A binder for the polymerase beta nucleotidyltransferase domain-containing protein of Heyndrickxia coagulans faces a mixed surface. The site is largely helical, with tyrosine, methionine and alanine lying among arginine, lysine and glutamate. The problem is to cover the nonpolar patches while leaving the charged groups either paired or in water.

Target sequence: MRREIIAFLKEKIDPDFIIVRFVCKRYARPDSDVDIAFYKEGGILAPYECFLFAQELADRLNKDVDLIDLNQAPTVFQAQIFATGIVMDMKNENALNVKRMLAYRLYAKLNEERA

Starting binder, a nanobody (VHH): QVQLQESGGGLVQAGGSLRLSCAASGGTFDINYMAWFRQAPGKAREFAAGILVNNGGTDYEDSVKGRFTISRDNAKNTMYLQMNSLKPEDTAVYYCAAILPGRDVFVPLDGLAPYWGKGTQVTVSS

Predicted structure:
């Protein structure tokens, strides 16, 4: 599974890093979702491309897949992905650290205002 | 139930130095990120410096770069802020914050709420 996700995304997007989290829904039906987040400096995937790639991954993995472009995700969702996901691949650790720290500091600022 | 305790604030002359500490205690948690924020009178609380717990990566607000150094002692669960070349505009209440991982993927952000300390006053005189 891990190697197939990395290979697919490297071919289609060539992201700077990939974060995956496995989601288990227990309240209605037992099933699993896979959230696959990626980051590409300067790149934004067209919405229809992101949808098609997610469907192709779902078929290959035999799982429900949500493919997330971190450049377009809200700050709150970015912080959640970074805090709960597993880094599957990265070109360099510095790019990941910069984006992760930014997401965390913006999330902390937002929560200060709500408290 | 993480508790954050700041210390090391006080009065110092411009050009002087202070070292702030933030000790984390209570519960067993994986802390992802710790940071210092500061709030000058009549202003919003603003980011000053942050550190990633797992690898020591650091981030600084531009006006403190080169003067402030954030560090962490993992064995003591304590974060430090070394503040050098202090200026009157550094006068503020300094708050420690910690971000923990989320616990429940179906309830967004329940486990991500930052824990805040009560703050420590730093006053820099001309």

Every structure and outcome here is computed, and none rests on a binding measurement. Numbering is sequential along each chain and follows no antibody scheme. Each design is made from the running best, which at first is the starting binder.

## Design 1: I99V and L109M

In the binder's CDR3, I99 packs against the target's Y104 and Y107, and L109 against its Q80. Were the binder to take on I99V and L109M, the predicted result would be essentially no change in binding. V99 reaches both tyrosines despite being a carbon smaller, while M109 lies against the target's C24 instead of Q80. These conservative substitutions seem to trade like for like, and neither is kept.

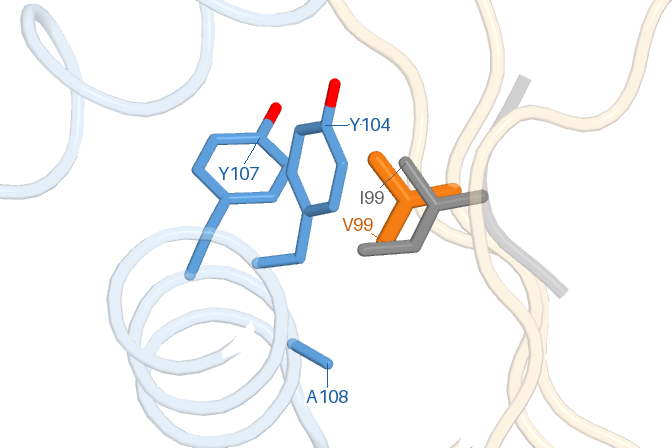
I99V beside the target's Y104, Y107 and A108, with the old side chain in gray, the new one in orange and target residues in blue. The close-ups each come from a single predicted structure, whose polar contacts are dashed; only those that persist from model to model count as bonds in the text.

## Design 2: P114M

P114, late in CDR3, rests on the target's Y107, A108 and N111. The predicted affinity of the P114M variant, set against the running best, comes out ahead. Methionine touches the same residues, and its longer, flexible side chain may fit them more closely than the proline ring does. Elsewhere, the binder's W116 gains a hydrogen bond to the target's N111, while the backbone of binder L112 loses one to target Y107. P114M is carried forward.

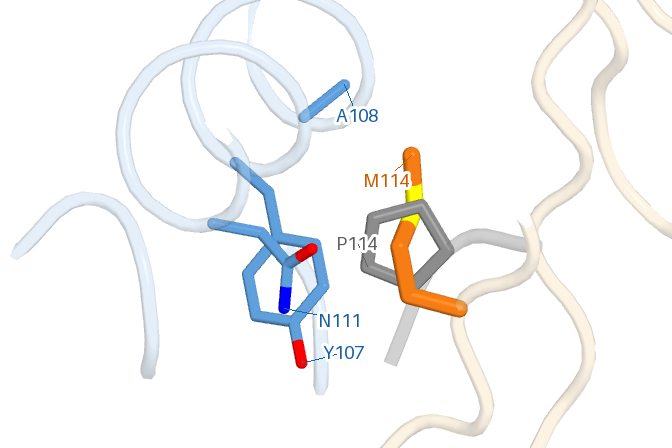
P114M with the target's Y107, A108 and N111.

## Design 3: D59Y

D59 in CDR2 packs on the target's M101 and forms a salt bridge with its R105. In terms of predicted binding, D59Y makes the binder far inferior to the running best. The variant cannot be placed reliably on the target, so its contacts are unknown. Tyrosine removes the charge that pairs with R105 and adds a bulky ring, and either could contribute. D59 stays.

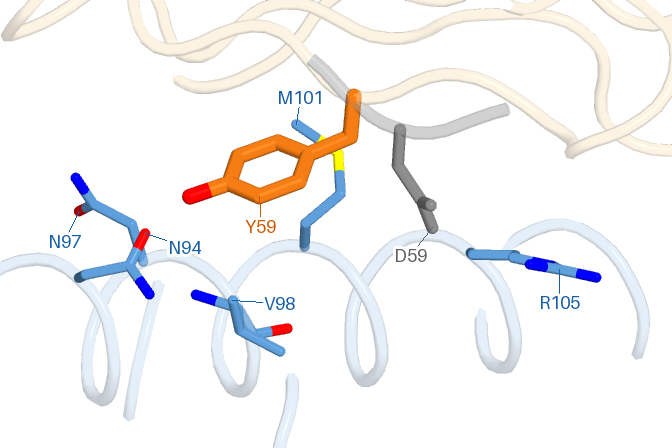
D59Y with the target's N97, M101 and R105.

## Design 4: Y33P and D104G

Y33 in CDR1 lies against the target's M101 and Y104, whereas D104 in CDR3 has no lasting contact with the target. With Y33P and D104G, the expected result is a large loss of binding. No dependable binding mode emerges. Proline gives up the aromatic ring and constrains the backbone, while glycine may loosen CDR3, and the two effects cannot be separated. Both are dropped.

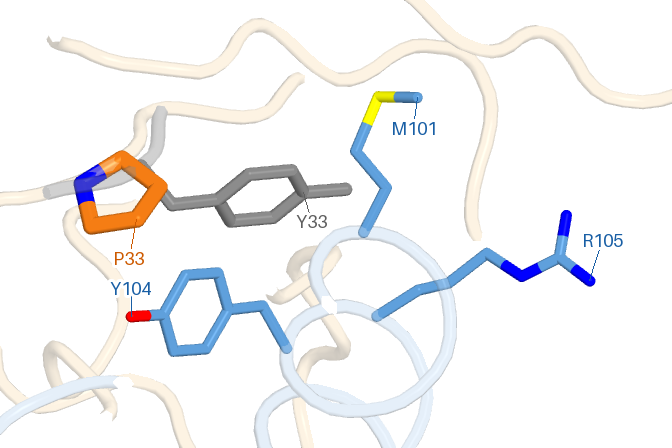
Y33P, overlaid on the earlier design's pose, with the target's M101, Y104 and R105.

## Design 5: L52M

L52 in CDR2 sits among the target's N97, R100, M101 and Y104. The computed affinity of the L52M variant comes out behind that of the running best. Its position on the target is uncertain, leaving no contacts to explain the loss. Since methionine is also nonpolar, one inference is that the branched shape of leucine matters here. L52 is retained.

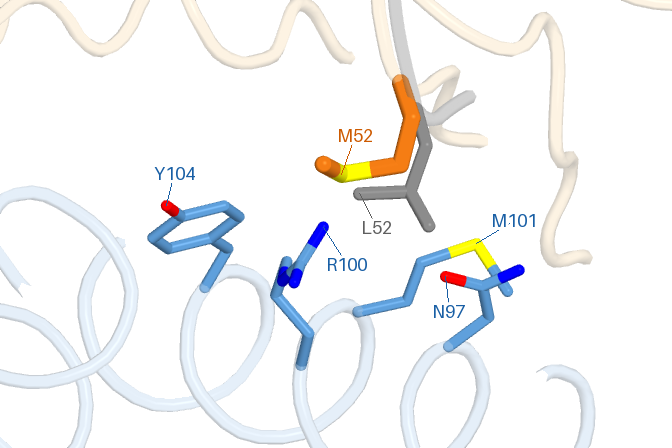
L52M with the target's N97, R100, M101 and Y104.

## Design 6: D110L and L112I

In CDR3, the backbone of D110 hydrogen-bonds to the target's Q80, and L112 packs on its A79, Q80, A83 and Y107. D110L and L112I together are predicted to make the binder superior to the running best. I112 keeps the same partners, L110 only grazes the target's Y27 and Q80, and the binder's I99 loses contact with target Y107. These contacts do not explain the gain. Isoleucine may fit the patch better, or shedding a charge near the interface may help, but neither substitution can be credited alone. Both are carried forward.

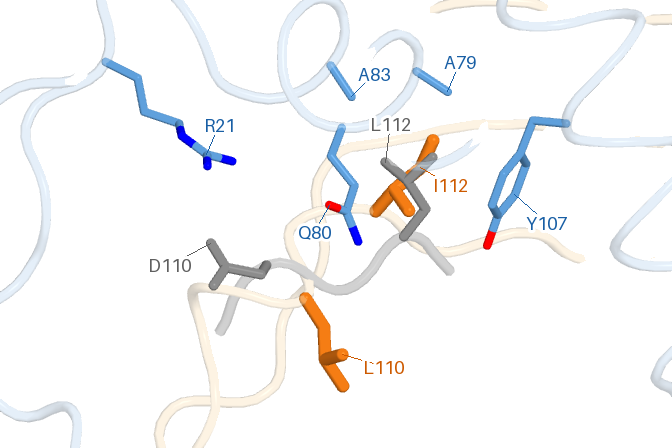
L112I and D110L with the target's R21, A79, Q80, A83 and Y107.

## Design 7: Y33R and V105T

The binder's Y33 still covers the target's M101 and Y104, and V105 in CDR3 has no consistent partner. Were the binder to take on Y33R and V105T, the modelled result would be a large loss of binding. The complex settles into no trustworthy arrangement. Replacing the ring with a positive charge near the target's R100 and R105 is a plausible cause, though V105T may share the responsibility. Neither is kept.

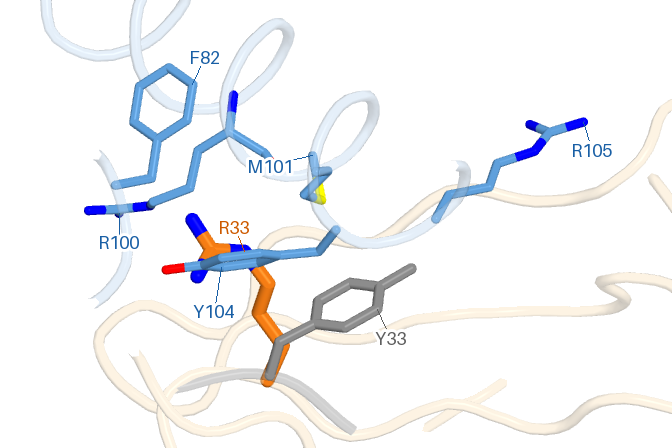
Y33R, overlaid on the earlier design's pose, with the target's R100, M101, Y104 and R105.

## Design 8: N55Y and F106Q

N55 in CDR2 hydrogen-bonds to the target's E93 and N97, while F106 in CDR3 just brushes its Y27. The predicted affinity of the N55Y and F106Q variant comes out about even with the running best. Y55 gives up the hydrogen bonds for light contact with the target's E93, N97 and R100, and Q106 still brushes Y27. The binder's L110 gains packing and a backbone hydrogen bond with target R21. Either the lost bonds are worth little or the new contacts offset them. The running best stands.

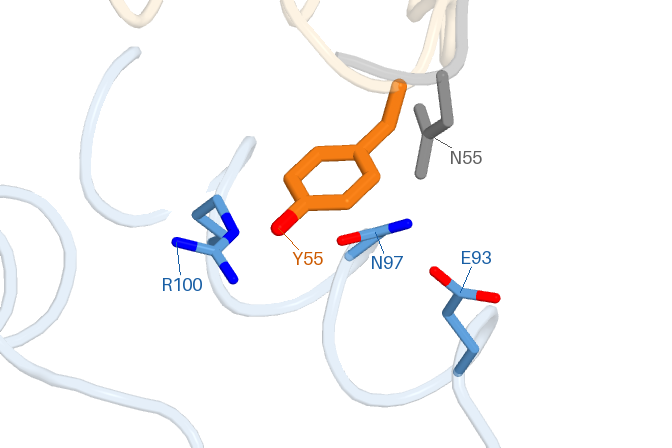
N55Y with the target's E93, N97 and R100.

## Design 9: N32H and V105I

N32 in CDR1 packs on the target's Y104 and hydrogen-bonds to both that residue and the backbone of A83. The binder's V105 makes no stable contact. In terms of binding the target, N32H and V105I presumably leave the binder on par with the running best. H32 preserves the packing and hydrogen bond with Y104, so histidine appears able to stand in for asparagine, although it now only packs on A83. I105 reaches the target's T84 and the binder's F106 reaches its C24, with no evident net benefit. The pair is set aside.

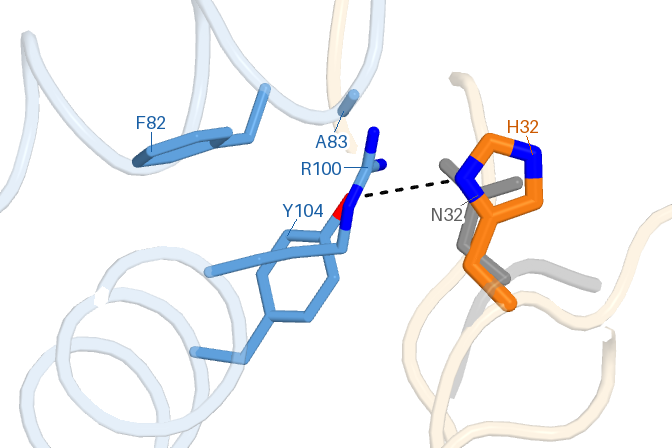
N32H with the target's F82, A83, R100 and Y104.

## Design 10: D59V

The binder's D59 holds its salt bridge to the target's R105. With D59V, the predicted result is a loss of binding. Valine packs on the target's M101 but cannot pair with the arginine. A small neutral residue and a large one have now both fared worse than aspartate, which points to the charge as the useful feature. Bulk may account for the heavier penalty with tyrosine. D59 stays.

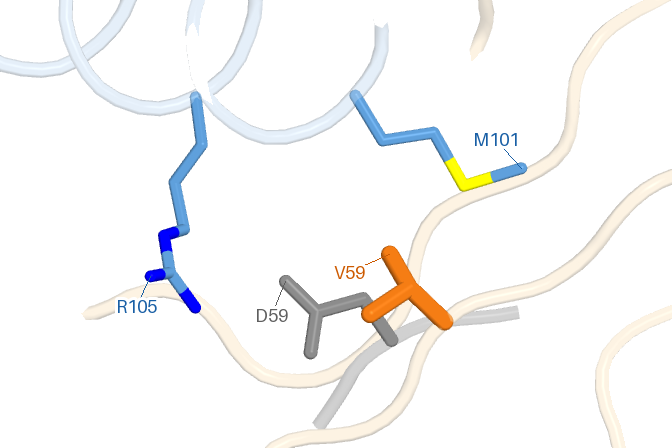
D59V with the target's M101 and R105.

## Design 11: V107N and M114L

In CDR3, V107 makes glancing contact with the target's Y27, and M114 packs on its Y107, A108 and N111. The computed affinity of the V107N and M114L variant, set against the running best, comes out ahead. The binder's N107 now packs on Y27, and L114 keeps the partners that methionine had. The amide may lie well against the aromatic ring, and leucine may fill its patch with less flexibility to lose on binding. Their separate shares are unknown, and both are carried forward.

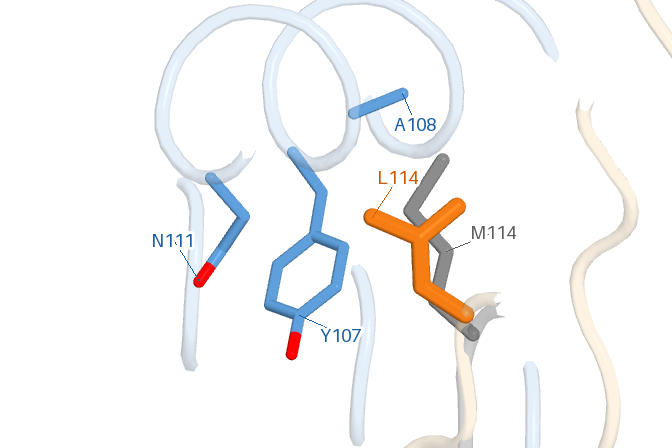
M114L with the target's Y107, A108 and N111.

## Design 12: Y33I and I112W

The binder's Y33 rests on the target's M101 and Y104, and its I112 on the target's A79, Q80, A83 and Y107. Y33I and I112W are expected to make the binder far inferior to the running best. The variant has no well-defined placement. Isoleucine lacks the flat face of tyrosine, and tryptophan may be too large for the space at 112, so either could be responsible. Both are dropped.

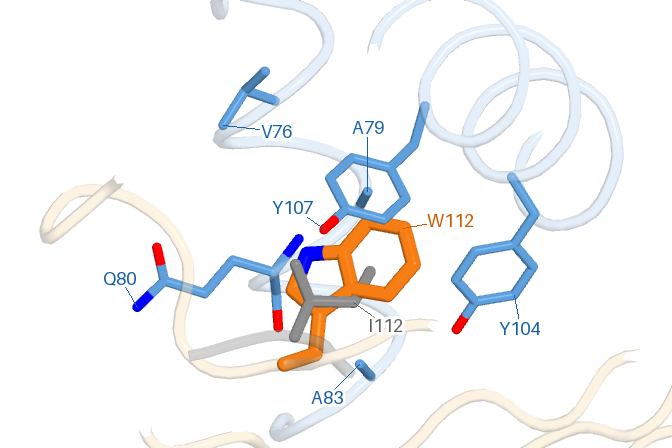
I112W with the target's A79, Q80, A83 and Y107.

## Design 13: Y33W and I112H

The same binder residues are involved, Y33 on the target's M101 and Y104 and I112 on the patch around its A79. Were the binder to take on Y33W and I112H, the predicted result would be a large loss of binding. W33 packs on the target's Y104, R105 and A108 but leaves M101. H112 loses all of isoleucine's packing and only skims target R114, though the binder's I99 regains target Y107. Uncovering M101 and vacating the A79 patch are both plausible costs. Neither substitution is kept.

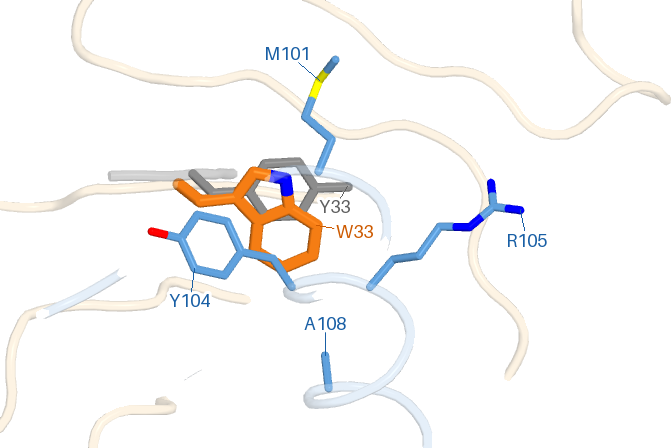
Y33W with the target's M101, Y104, R105 and A108.

## Design 14: T58Y

T58 in CDR2 has only faint contact with the target's M101. The modelled affinity of the T58Y variant comes out about even with the running best. Tyrosine touches M101 just as faintly, suggesting that the added ring finds little target surface to cover. T58 stays.

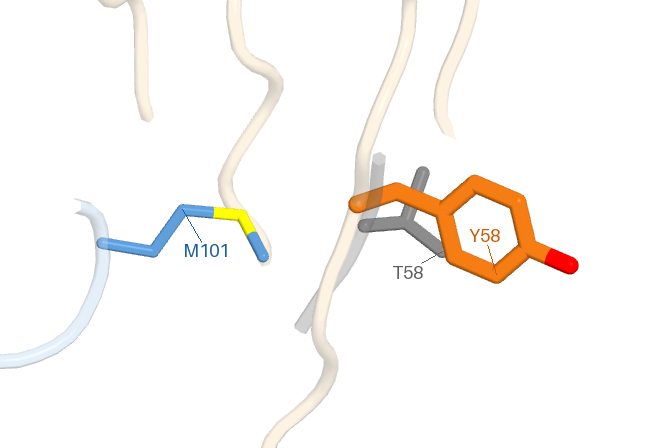
T58Y with the target's M101.

## Design 15: Y33F and I99Q

The binder's Y33 packs on the target's M101 and Y104, and I99 shares that Y104. In terms of predicted binding, Y33F and I99Q make the binder far inferior to the running best. F33 keeps both partners and adds target R105, Q99 still meets Y104, and the binder's P101 gains target A83. However, the binder's N32 loses its hydrogen bond to Y104, and L114 loses its packing on target Y107. The missing hydroxyl at 33 or a polar amide at the formerly nonpolar 99 could be unsettling the fit. Both are dropped.

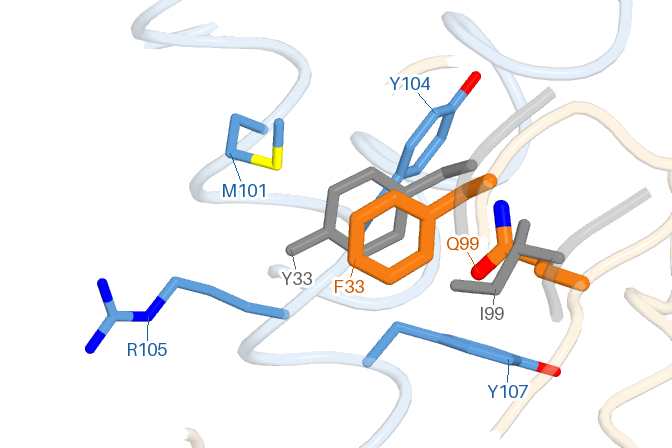
Y33F and I99Q with the target's M101, Y104, R105 and Y107.

## The overall best

Design 11 is the best overall. It differs from the start by V107N, D110L, L112I and P114L, all in CDR3, and is predicted to bind far better, with moderate confidence in the modelled interface.

Final sequence: QVQLQESGGGLVQAGGSLRLSCAASGGTFDINYMAWFRQAPGKAREFAAGILVNNGGTDYEDSVKGRFTISRDNAKNTMYLQMNSLKPEDTAVYYCAAILPGRDVFNPLLGIALYWGKGTQVTVSS

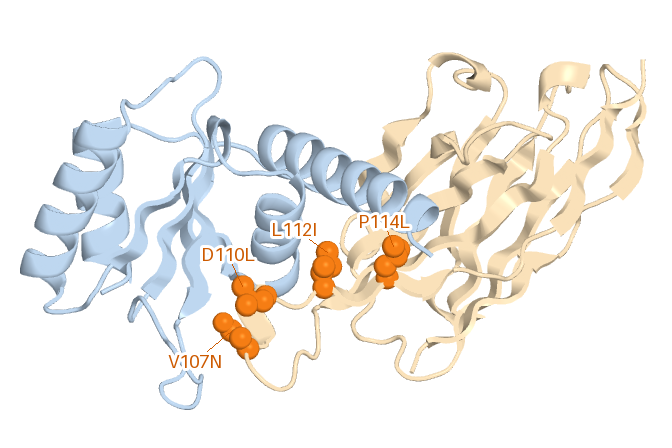
The final complex, with the target in pale blue, the binder in pale orange and side chains that differ from the start as orange spheres.

## What this target wants

The predictions favor nonpolar cover along the target helix that carries M101, Y104, Y107 and A108, supplied by the binder's Y33, L52, I99 and L114. Leucine does better than methionine at 52, and a sizeable nonpolar side chain does better than proline at 114. Tyrosine is the safest choice at 33, since every design replacing it is predicted to bind far worse, although each also carries a second substitution.

They also favor aspartate at binder position 59, opposite the target's R105, and a branched aliphatic residue at 112, against the target's A79, Q80, A83 and Y107. Binder N107 and L110 belong to improved designs, but neither is tested alone. The framework, never varied, completes the modelled interface: F37, F47 and W116 pack on the target, while R45 and E46 pair with its E112 and K109.

Binder positions 32, 55, 58, 106 and 109 appear to tolerate the substitutions tried, without predicted gain. The predictions argue against neutralizing 59 or replacing L52 with methionine and, less certainly because those substitutions come in pairs, against replacing Y33, putting an aromatic ring at 112 or making 99 polar.